# Building a Better Grip on a Clostridial p44 Nuclease

The target was a putative nuclease, p44, from Clostridia, and the chain shown may be only one of its domains. The binder was a small helical protein with a short strand and a very acidic front end. Structures and outcomes here are all computed; nobody measured any binding.

Target sequence: MREKVIEQKLRIEVKAKGGLALKFTSPGMAGVPDRIVLTSDGRVYFVELKAPGKHLSPRQVKISCLLEKLGHKVWVIDCLEKVEEFVDEIYSP

Starting binder: GDEDDDDDDDDDDDVTITVNGSPETQEELYEEIAKQLRKALKRVMRSKDVSEEEKEELKKNFKKQVKKIFRAIAALIEALLS

A model of the two together, with the target as the first chain:
């Protein structure tokens, strides 16, 4: 399964709930999360997409640690089921 | 070939926040994030898939979300400069 398929499902399901899945790119800053998810009620979530069987690099771990210090969990999503779990979790009343 | 999952019928769904790795000031970082998020909001306002209520909530929460993203990315930059 390609990471692009996982990314597309995330984007579509977040949009269906009225949110936005933004791609984050920072030249010179490797290991940043691939996506920032915004909900319509003002919440912000960081998502790292991985192809199945791939792991976070040391830099991605460092960045995740930093974001968690700021109160932002970094979701690691490596399959379609985890996309569904993420969307269900963040949109759970 | 024309095999691809590039579904181009709805071409307004990927908005990229691009931050130079070393903005000179936090104000420049904040303004870049605000600029990119405004582009995303502009695309949402033209979308037929989003209700008027959701559009209004996104507009209301724009600055709050910019600030949250800014704080996270500012801290990332500080860690990477170390």
């Amino acid at each position: 399964m390609r990471e692009k398929v996982i990314e597309q499902k995330l984007r579509i399901e977040v949009k269906a709930k009225g949110g936005l899945a933004l791609k984050f790119t920072s030249p010179g800053m490797a290991g940043v999360p691939d996506r920032i998810v915004l909900t319509s009620d003002g919440r912000v979530y960081f998502v790292e997409l991985k192809a199945p069987g791939k792991h976070l690099s040391p830099r991605q771990v460092k960045i995740s640690c930093l974001l968690e210090k700021l109160g932002h969990k970094v979701w690691v999503i490596d399959c379609l089921e985890k996309v569904e779990e993420f969307v269900d979790e963040i949109y759970s009343p | 070939g024309d095999e691809d999952d590039d579904d181009d019928d709805d071409d307004d769904d990927d908005v990229t926040i691009t931050v130079n790795g070393s903005p000179e000031t936090q104000e420049e970082l904040y303004e870049e994030i605000a600029k990119q998020l405004r582009k995303a909001l502009k695309r949402v306002m033209r979308s037929k898939d989003v209700s008027e209520e959701e559009k209004e909530e996104l507009k209301k929460n724009f600055k709050k979300q910019v600030k949250k993203i800014f704080r996270a990315i500012a801290a990332l930059i500080e860690a990477l400069l170390s």

In the starting model, the binder met the target in three places. Its acidic loop lay near the target's basic residues, with D12 and D13 forming salt bridges to target K15 and R11. Its first strand ran beside a target strand: V15, I17 and V19 shared backbone hydrogen bonds with target K23 and T25, while I17 packed against target L22 and F24. Finally, helix 2 crossed the target's S40–G42 turn and ended with L76 and L80 near target M29 and L66. Helix 1 contributed less, mainly L37 on target L38 and V44 on target L20.

Each variant was compared with the best design so far, the baseline. Try guessing each outcome from the heading.

## 1. E57R + Q65M

This pair, both on helix 2, was predicted to boost binding by a large margin, and it became the baseline. Binder residue 57 packed against target S40 before and after, despite its reversed charge. Q65 had packed on target L38, G42 and V44, with side-chain hydrogen bonds to the backbone of T39 and R43. M65 kept the packing and gave up those bonds. Nonpolar methionine probably suits L38 and V44 better than glutamine does, but the two edits were never separated.

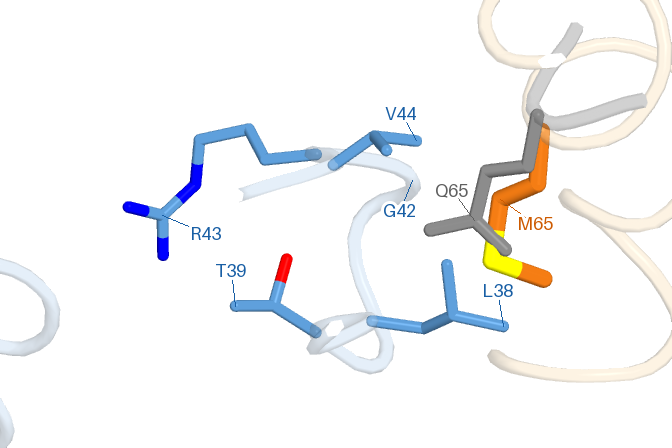
Close-up of Q65M, with the old side chain in gray, the new one in orange, and target residues L38, T39, G42, R43 and V44 in blue. Throughout, dashed lines are the polar contacts of just the one model drawn; some don't hold up in repeat predictions, and the text doesn't count them.

## 2. T16Q + V44W + M65H + A75F

By the score, this variant was far inferior, and the baseline stayed. In the baseline, T16 packed on target K23, V44 on L20, M65 on L38, G42 and V44, and A75 on L70. The model gave no trustworthy placement for the replacements, so their new contacts can't be read. Bulk is a plausible culprit, since tryptophan and phenylalanine are much larger than the valine and alanine they replaced.

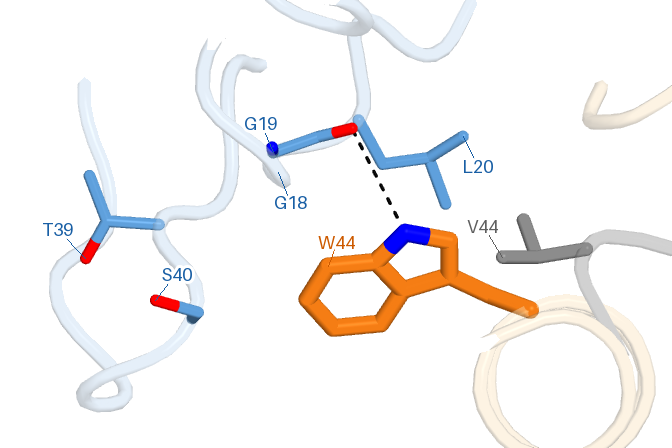
Close-up of V44W, with target residues G18, G19, L20, T39 and S40.

## 3. L37M + V50A + L58M

These edits together were predicted to be deleterious, so the baseline held. M37 still packed on target L38, and M58 still packed on S40. V50 had only grazed target K15, and A50 lost even that. Away from the edits, V19 no longer packed on target F24, and G21 lost its backbone pairing with P27. The edited positions changed too little to explain the drop; the weakened strand region may have contributed.

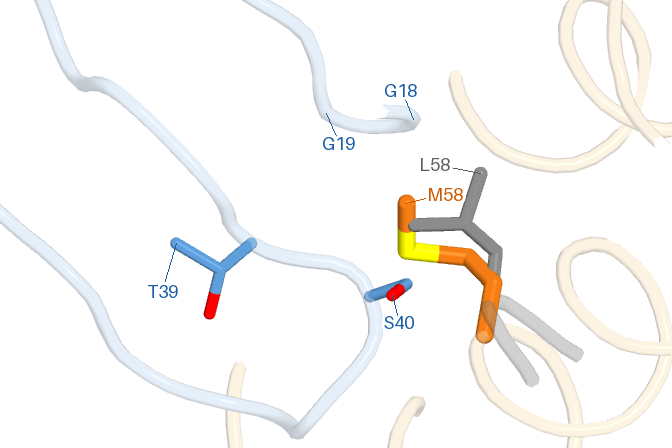
Close-up of L58M, with target residues G18, G19, T39 and S40.

## 4. I17T + A75V + I77W

Predicted affinity was lower, and the baseline was kept. I17 had packed on target L22 and F24 and shared backbone hydrogen bonds with K23 and T25; T17 kept no lasting contact. V75 still met target L70, and W77 still met M29. The whole binder shifted, and the salt bridges from D13 to target K15 and from D14 to R35 disappeared. Threonine is smaller and more polar than isoleucine, so it was probably a poorer partner for L22 and F24, though three edits came together.

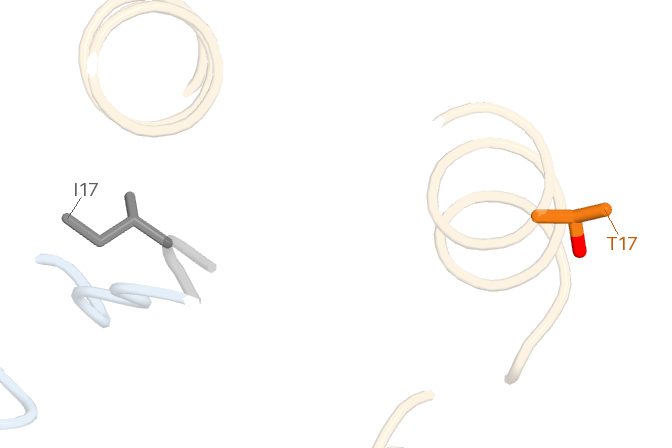
Close-up of I17T, with the old binder laid onto the new pose and no target residue near enough to be drawn.

## 5. T16V + D49E + L80A

This combination was predicted to be harmful, and severely so; the baseline did not move. V16 kept T16's packing on target K23, and E49 kept D49's packing and salt bridge with K15. The clear change was at the end of helix 2, where L80 had packed on target M29, I63 and L66 and A80 held none of them. Alanine is probably too small to fill that space, although no variant tested L80A alone.

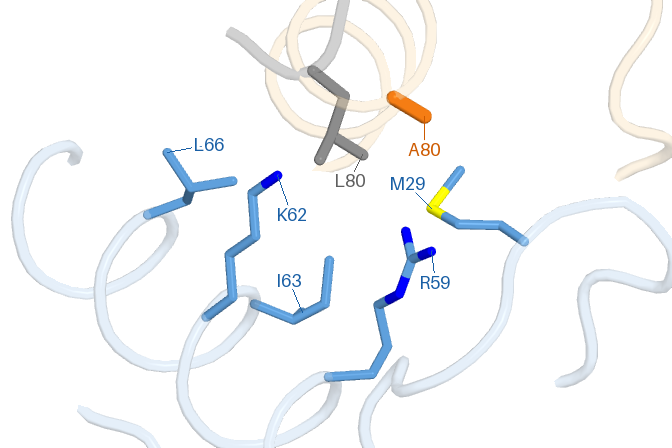
Close-up of L80A, with target residues M29, R59, K62, I63 and L66.

## 6. I17L + L58H + M65I

This variant was superior by the score and became the new baseline. L17 kept the backbone hydrogen bonds with target K23 and T25 and the packing on F24, but left L22. H58 stayed on target S40 and added a side-chain hydrogen bond to the backbone of G18. I65 kept L38 and G42, trading V44 for R43. Elsewhere, L37, A40 and I69 each lost a nonpolar contact. With gains and losses mixed, the contacts don't show which edit helped.

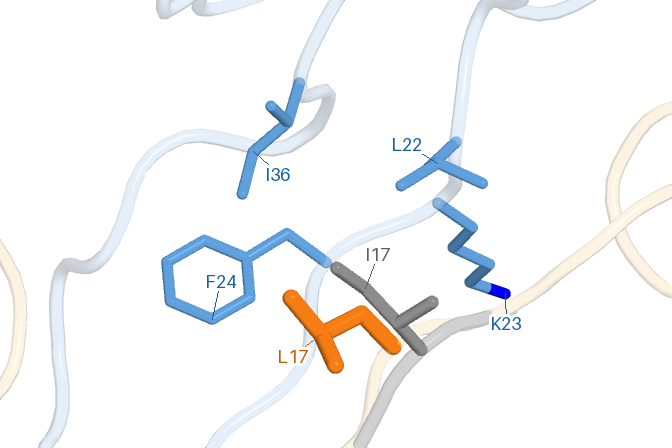
Close-up of I17L, with target residues L22, K23, F24 and I36.

## 7. D10Q + D11R

Both edits fell in the acidic loop, and the pair was predicted to be neutral, leaving the baseline in place. D10 had no lasting target contact, and D11 only grazed target R11; neither replacement found a partner. Meanwhile D12 formed a salt bridge with target K15, and D13 formed one with R11. Neighboring acids may have covered for the lost charges.

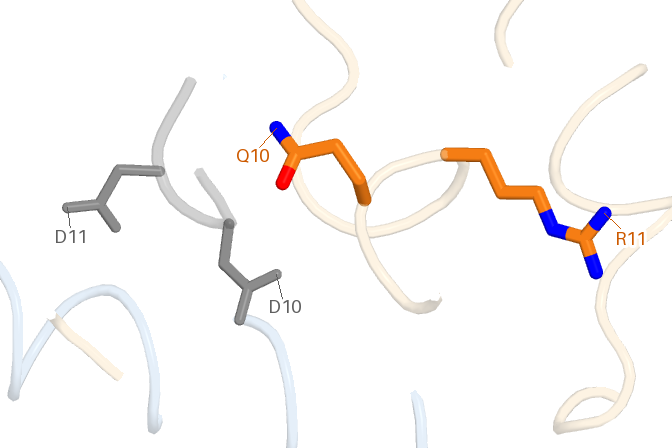
Close-up of D10Q and D11R, with the old binder laid onto the new pose and no target residue near enough to be drawn.

## 8. D13A + V15L + D49S

Predicted affinity was essentially unchanged, so the baseline stayed. D13 had no lasting contact, and A13 merely grazed target R11. L15 kept V15's packing on target L22 and backbone hydrogen bond with K23, and reached L20 as well. S49, like D49 in this baseline, only grazed K15. Valine and leucine are both nonpolar, which may be why the swap at 15 was tolerated.

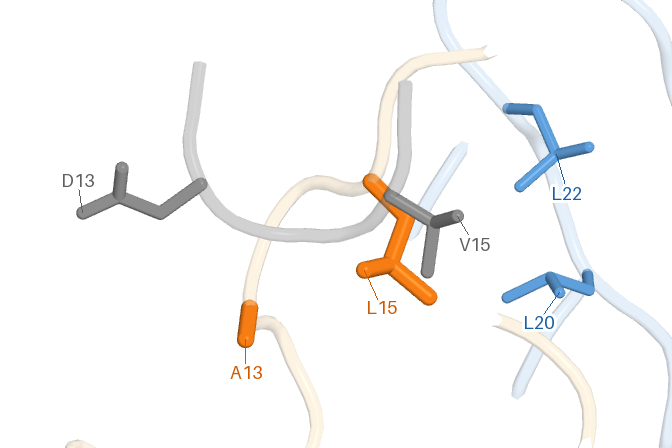
Close-up of V15L and D13A, with target residues L20 and L22.

## 9. D10A + D11L + V15L

This variant was predicted to be harmless but no improvement, and the baseline remained. Neither A10 nor L11 made a lasting contact. L15 kept the backbone hydrogen bond with target K23 but packed on L20 instead of L22. Since the loop residues replaced here had made little contact to begin with, there was probably little to lose.

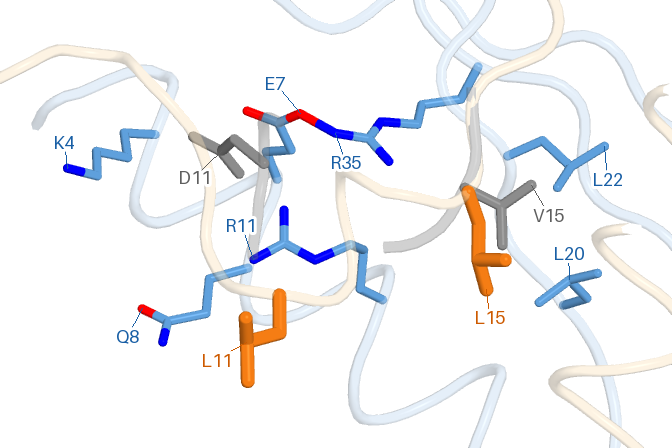
Close-up of V15L and D11L, with target residues K4, E7, Q8, R11, L20, L22 and R35.

## 10. R57Y + K64M + L76M

All three edits were on helix 2, and together they were predicted to diminish binding greatly. The baseline stayed. Y57 still packed on target S40, and M64 still packed on G42. L76 had packed on target M29, I63, L66 and L67; M76 kept I63 and L67, lost M29 and L66, and turned up against F24 and V32. Leucine's shape may suit that nonpolar site better, but the other two edits could share the blame.

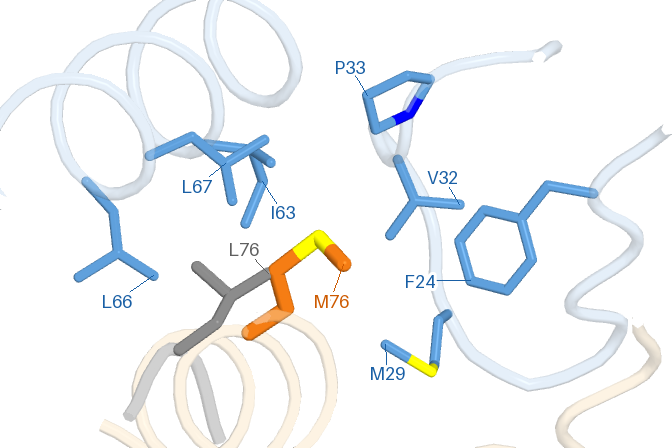
Close-up of L76M, with target residues F24, M29, V32, P33, I63, L66 and L67.

## 11. D11K + H58L + K68N

The score could hardly tell this variant from the baseline, which was kept. K11 made no lasting contact. L58 stayed on target S40 but lost the hydrogen bond to the backbone of G18. N68 kept its side-chain hydrogen bond to the backbone of G42 but dropped the packing on V44. Elsewhere, L17 regained target L22, while V19 lost its backbone hydrogen bond to S26. These gains and losses may simply have balanced.

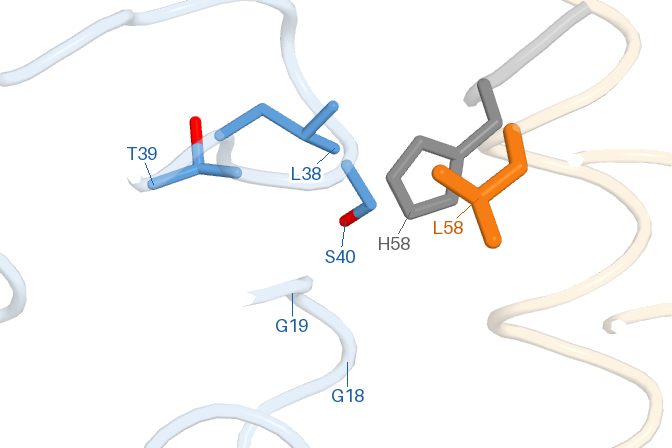
Close-up of H58L, with target residues G18, G19, L38, T39 and S40.

## 12. D10R + D11L + V15L + R57Q

Again the prediction was neutral, and the baseline stood. R10 and L11 found no lasting partner, while L15 packed on target L20 and L22 and kept its backbone hydrogen bond with K23. Q57 packed on target S40 just as R57 had. Because S40 is uncharged, a positive charge at 57 may not be essential.

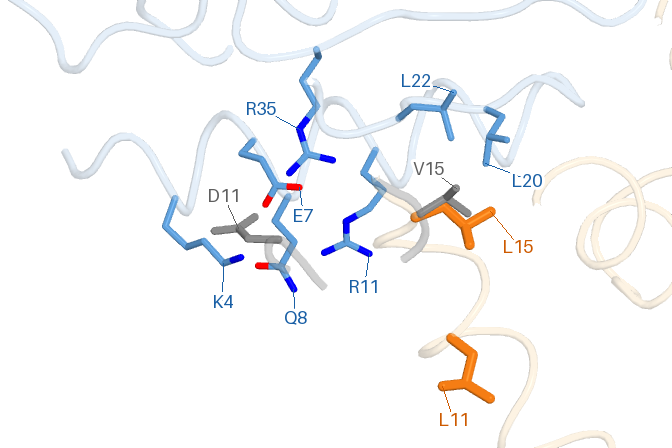
Close-up of V15L and D11L, with target residues K4, E7, Q8, R11, L20, L22 and R35.

## 13. D13A + V15L

This smaller combination was also predicted to be neutral, so nothing was carried forward. Neither D13 nor A13 held a lasting contact. L15 once more reached both target L20 and L22 with its backbone hydrogen bond to K23 intact. E54 lost its packing on target G18 and its hydrogen bond to S40, at no visible cost to the prediction.

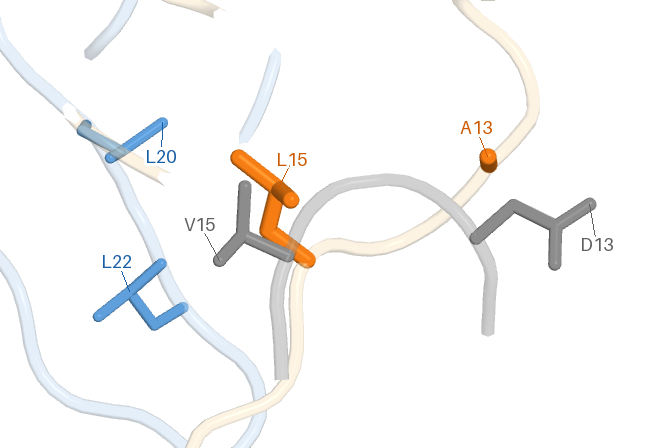
Close-up of V15L and D13A, with target residues L20 and L22.

## 14. D12L + V15L + E54T + A75G

Here the edits were predicted to be beneficial, and the variant became the baseline. L12 grazed target K15 and L20, and L15 packed on L20 and L22. T54 kept E54's packing on target G18 but not its contacts with S40. G75 only grazed L70, where A75 had packed. Elsewhere, D13 gained a salt bridge with target R11, and H58 packed on L20. V15L had already appeared in several neutral variants, so it probably wasn't sufficient by itself; the contacts don't single out the cause.

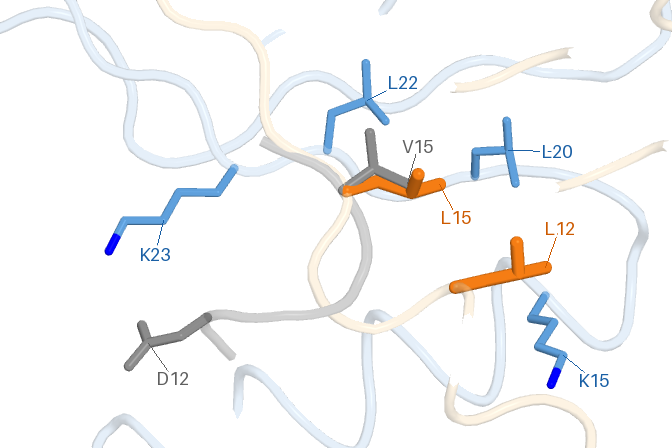
Close-up of V15L and D12L, with target residues K15, L20, L22 and K23.

## 15. D49S + T54V + I73M

Predicted affinity was higher, and this variant became the baseline. S49 formed a hydrogen bond with target K15, where D49 had held no lasting contact. V54 kept the packing on target G18. M73 kept I73's place on F24 and added M29, perhaps because methionine is longer. In the acidic loop, D10 gained salt bridges with target R11 and K15, while D13 lost its own with R11. Credit has to be shared among the edits.

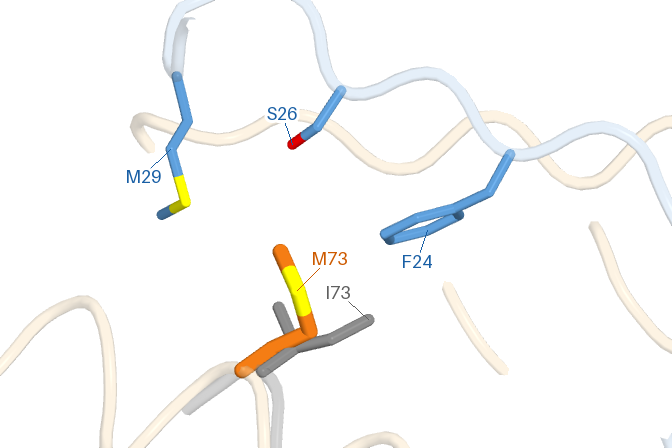
Close-up of I73M, with target residues F24, S26 and M29.

## 16. D6P + L17Q + G21D

This variant was inferior by the score, and the baseline was retained. D6 had packed on target K4, L17 had packed on F24 and paired through its backbone with K23 and T25, and G21 had backbone hydrogen bonds with S26 and P27. None of the replacements kept a lasting contact, and D10's salt bridges vanished too. Polar glutamine was probably a poor match for F24, but the damage was too widespread to pin on one edit.

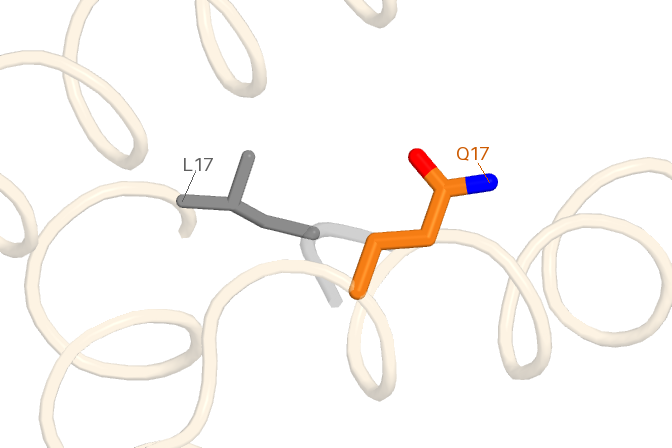
Close-up of L17Q, with the old binder laid onto the new pose and no target residue near enough to be drawn.

## 17. L17E + I65T + I77F

The last variant was predicted to be deleterious, so the baseline stayed. E17 lost L17's packing on target F24 and its backbone hydrogen bonds with K23 and T25. T65 kept L38 but lost G42, R43 and V44. F77 still packed on target M29 and added G28. The binder shifted, and D10 lost its salt bridges again. Putting a charge at 17 and a smaller, more polar side chain at 65 probably weakened two nonpolar contacts.

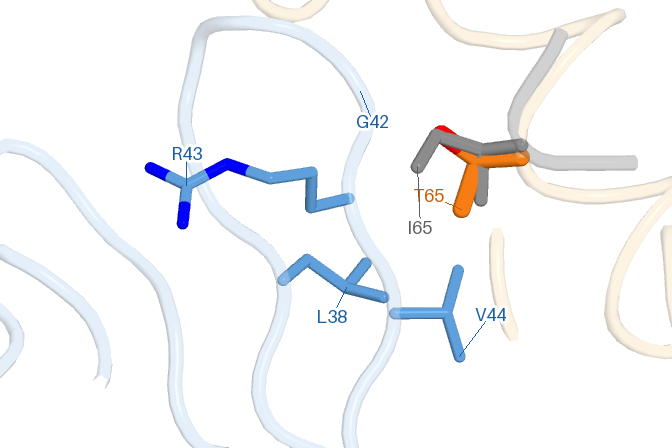
Close-up of I65T, with target residues L38, G42, R43 and V44.

## The final design

The best design was therefore variant 15, with a predicted affinity far higher than the start's.

Final binder: GDEDDDDDDDDLDDLTLTVNGSPETQEELYEEIAKQLRKALKRVMRSKSVSEEVKERHKKNFKKIVKKIFRAMAGLIEALLS

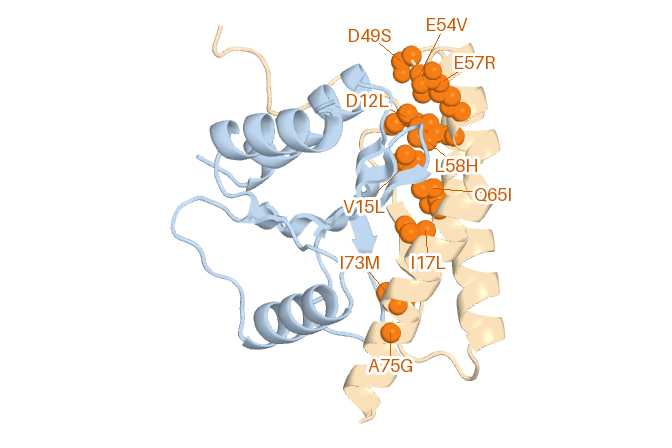
The whole final complex, with the target in pale blue, the binder in pale orange, and side chains that differ from the start as orange spheres.

## What this target wants from a binder

The predictions favor a nonpolar residue at binder position 17, beside target F24. Leucine and isoleucine both served there, while every variant with threonine, glutamine or glutamate fell behind, always in company with other edits. Position 65, over target L38 and G42, tells a similar story: methionine and isoleucine appeared in improved variants, histidine and threonine in poorer ones.

At the far end of helix 2, the predictions favor keeping leucine at 76 and 80, against target M29, I63 and L66. Variants that changed either one did much worse, though neither was tested alone. Isoleucine at 77 also looks worth keeping, since variants with tryptophan or phenylalanine fell behind. Position 73 accepted methionine, and 75 seems to want something small: glycine appeared in an improved variant, valine and phenylalanine in poorer ones.

Around the target's S40 turn there is more freedom. Position 57 tolerated arginine or glutamine, and 58 tolerated histidine or leucine. At 15, valine and leucine scored alike.

The acidic loop faces target R11 and K15, so negative charge makes sense there, but single positions were forgiving: changes at 10, 11 and 13 were repeatedly neutral, perhaps because nearby acids can stand in. The things to avoid, as far as these predictions go, are polar or charged side chains at 17, small or polar ones at 65, and a shortened side chain at 80.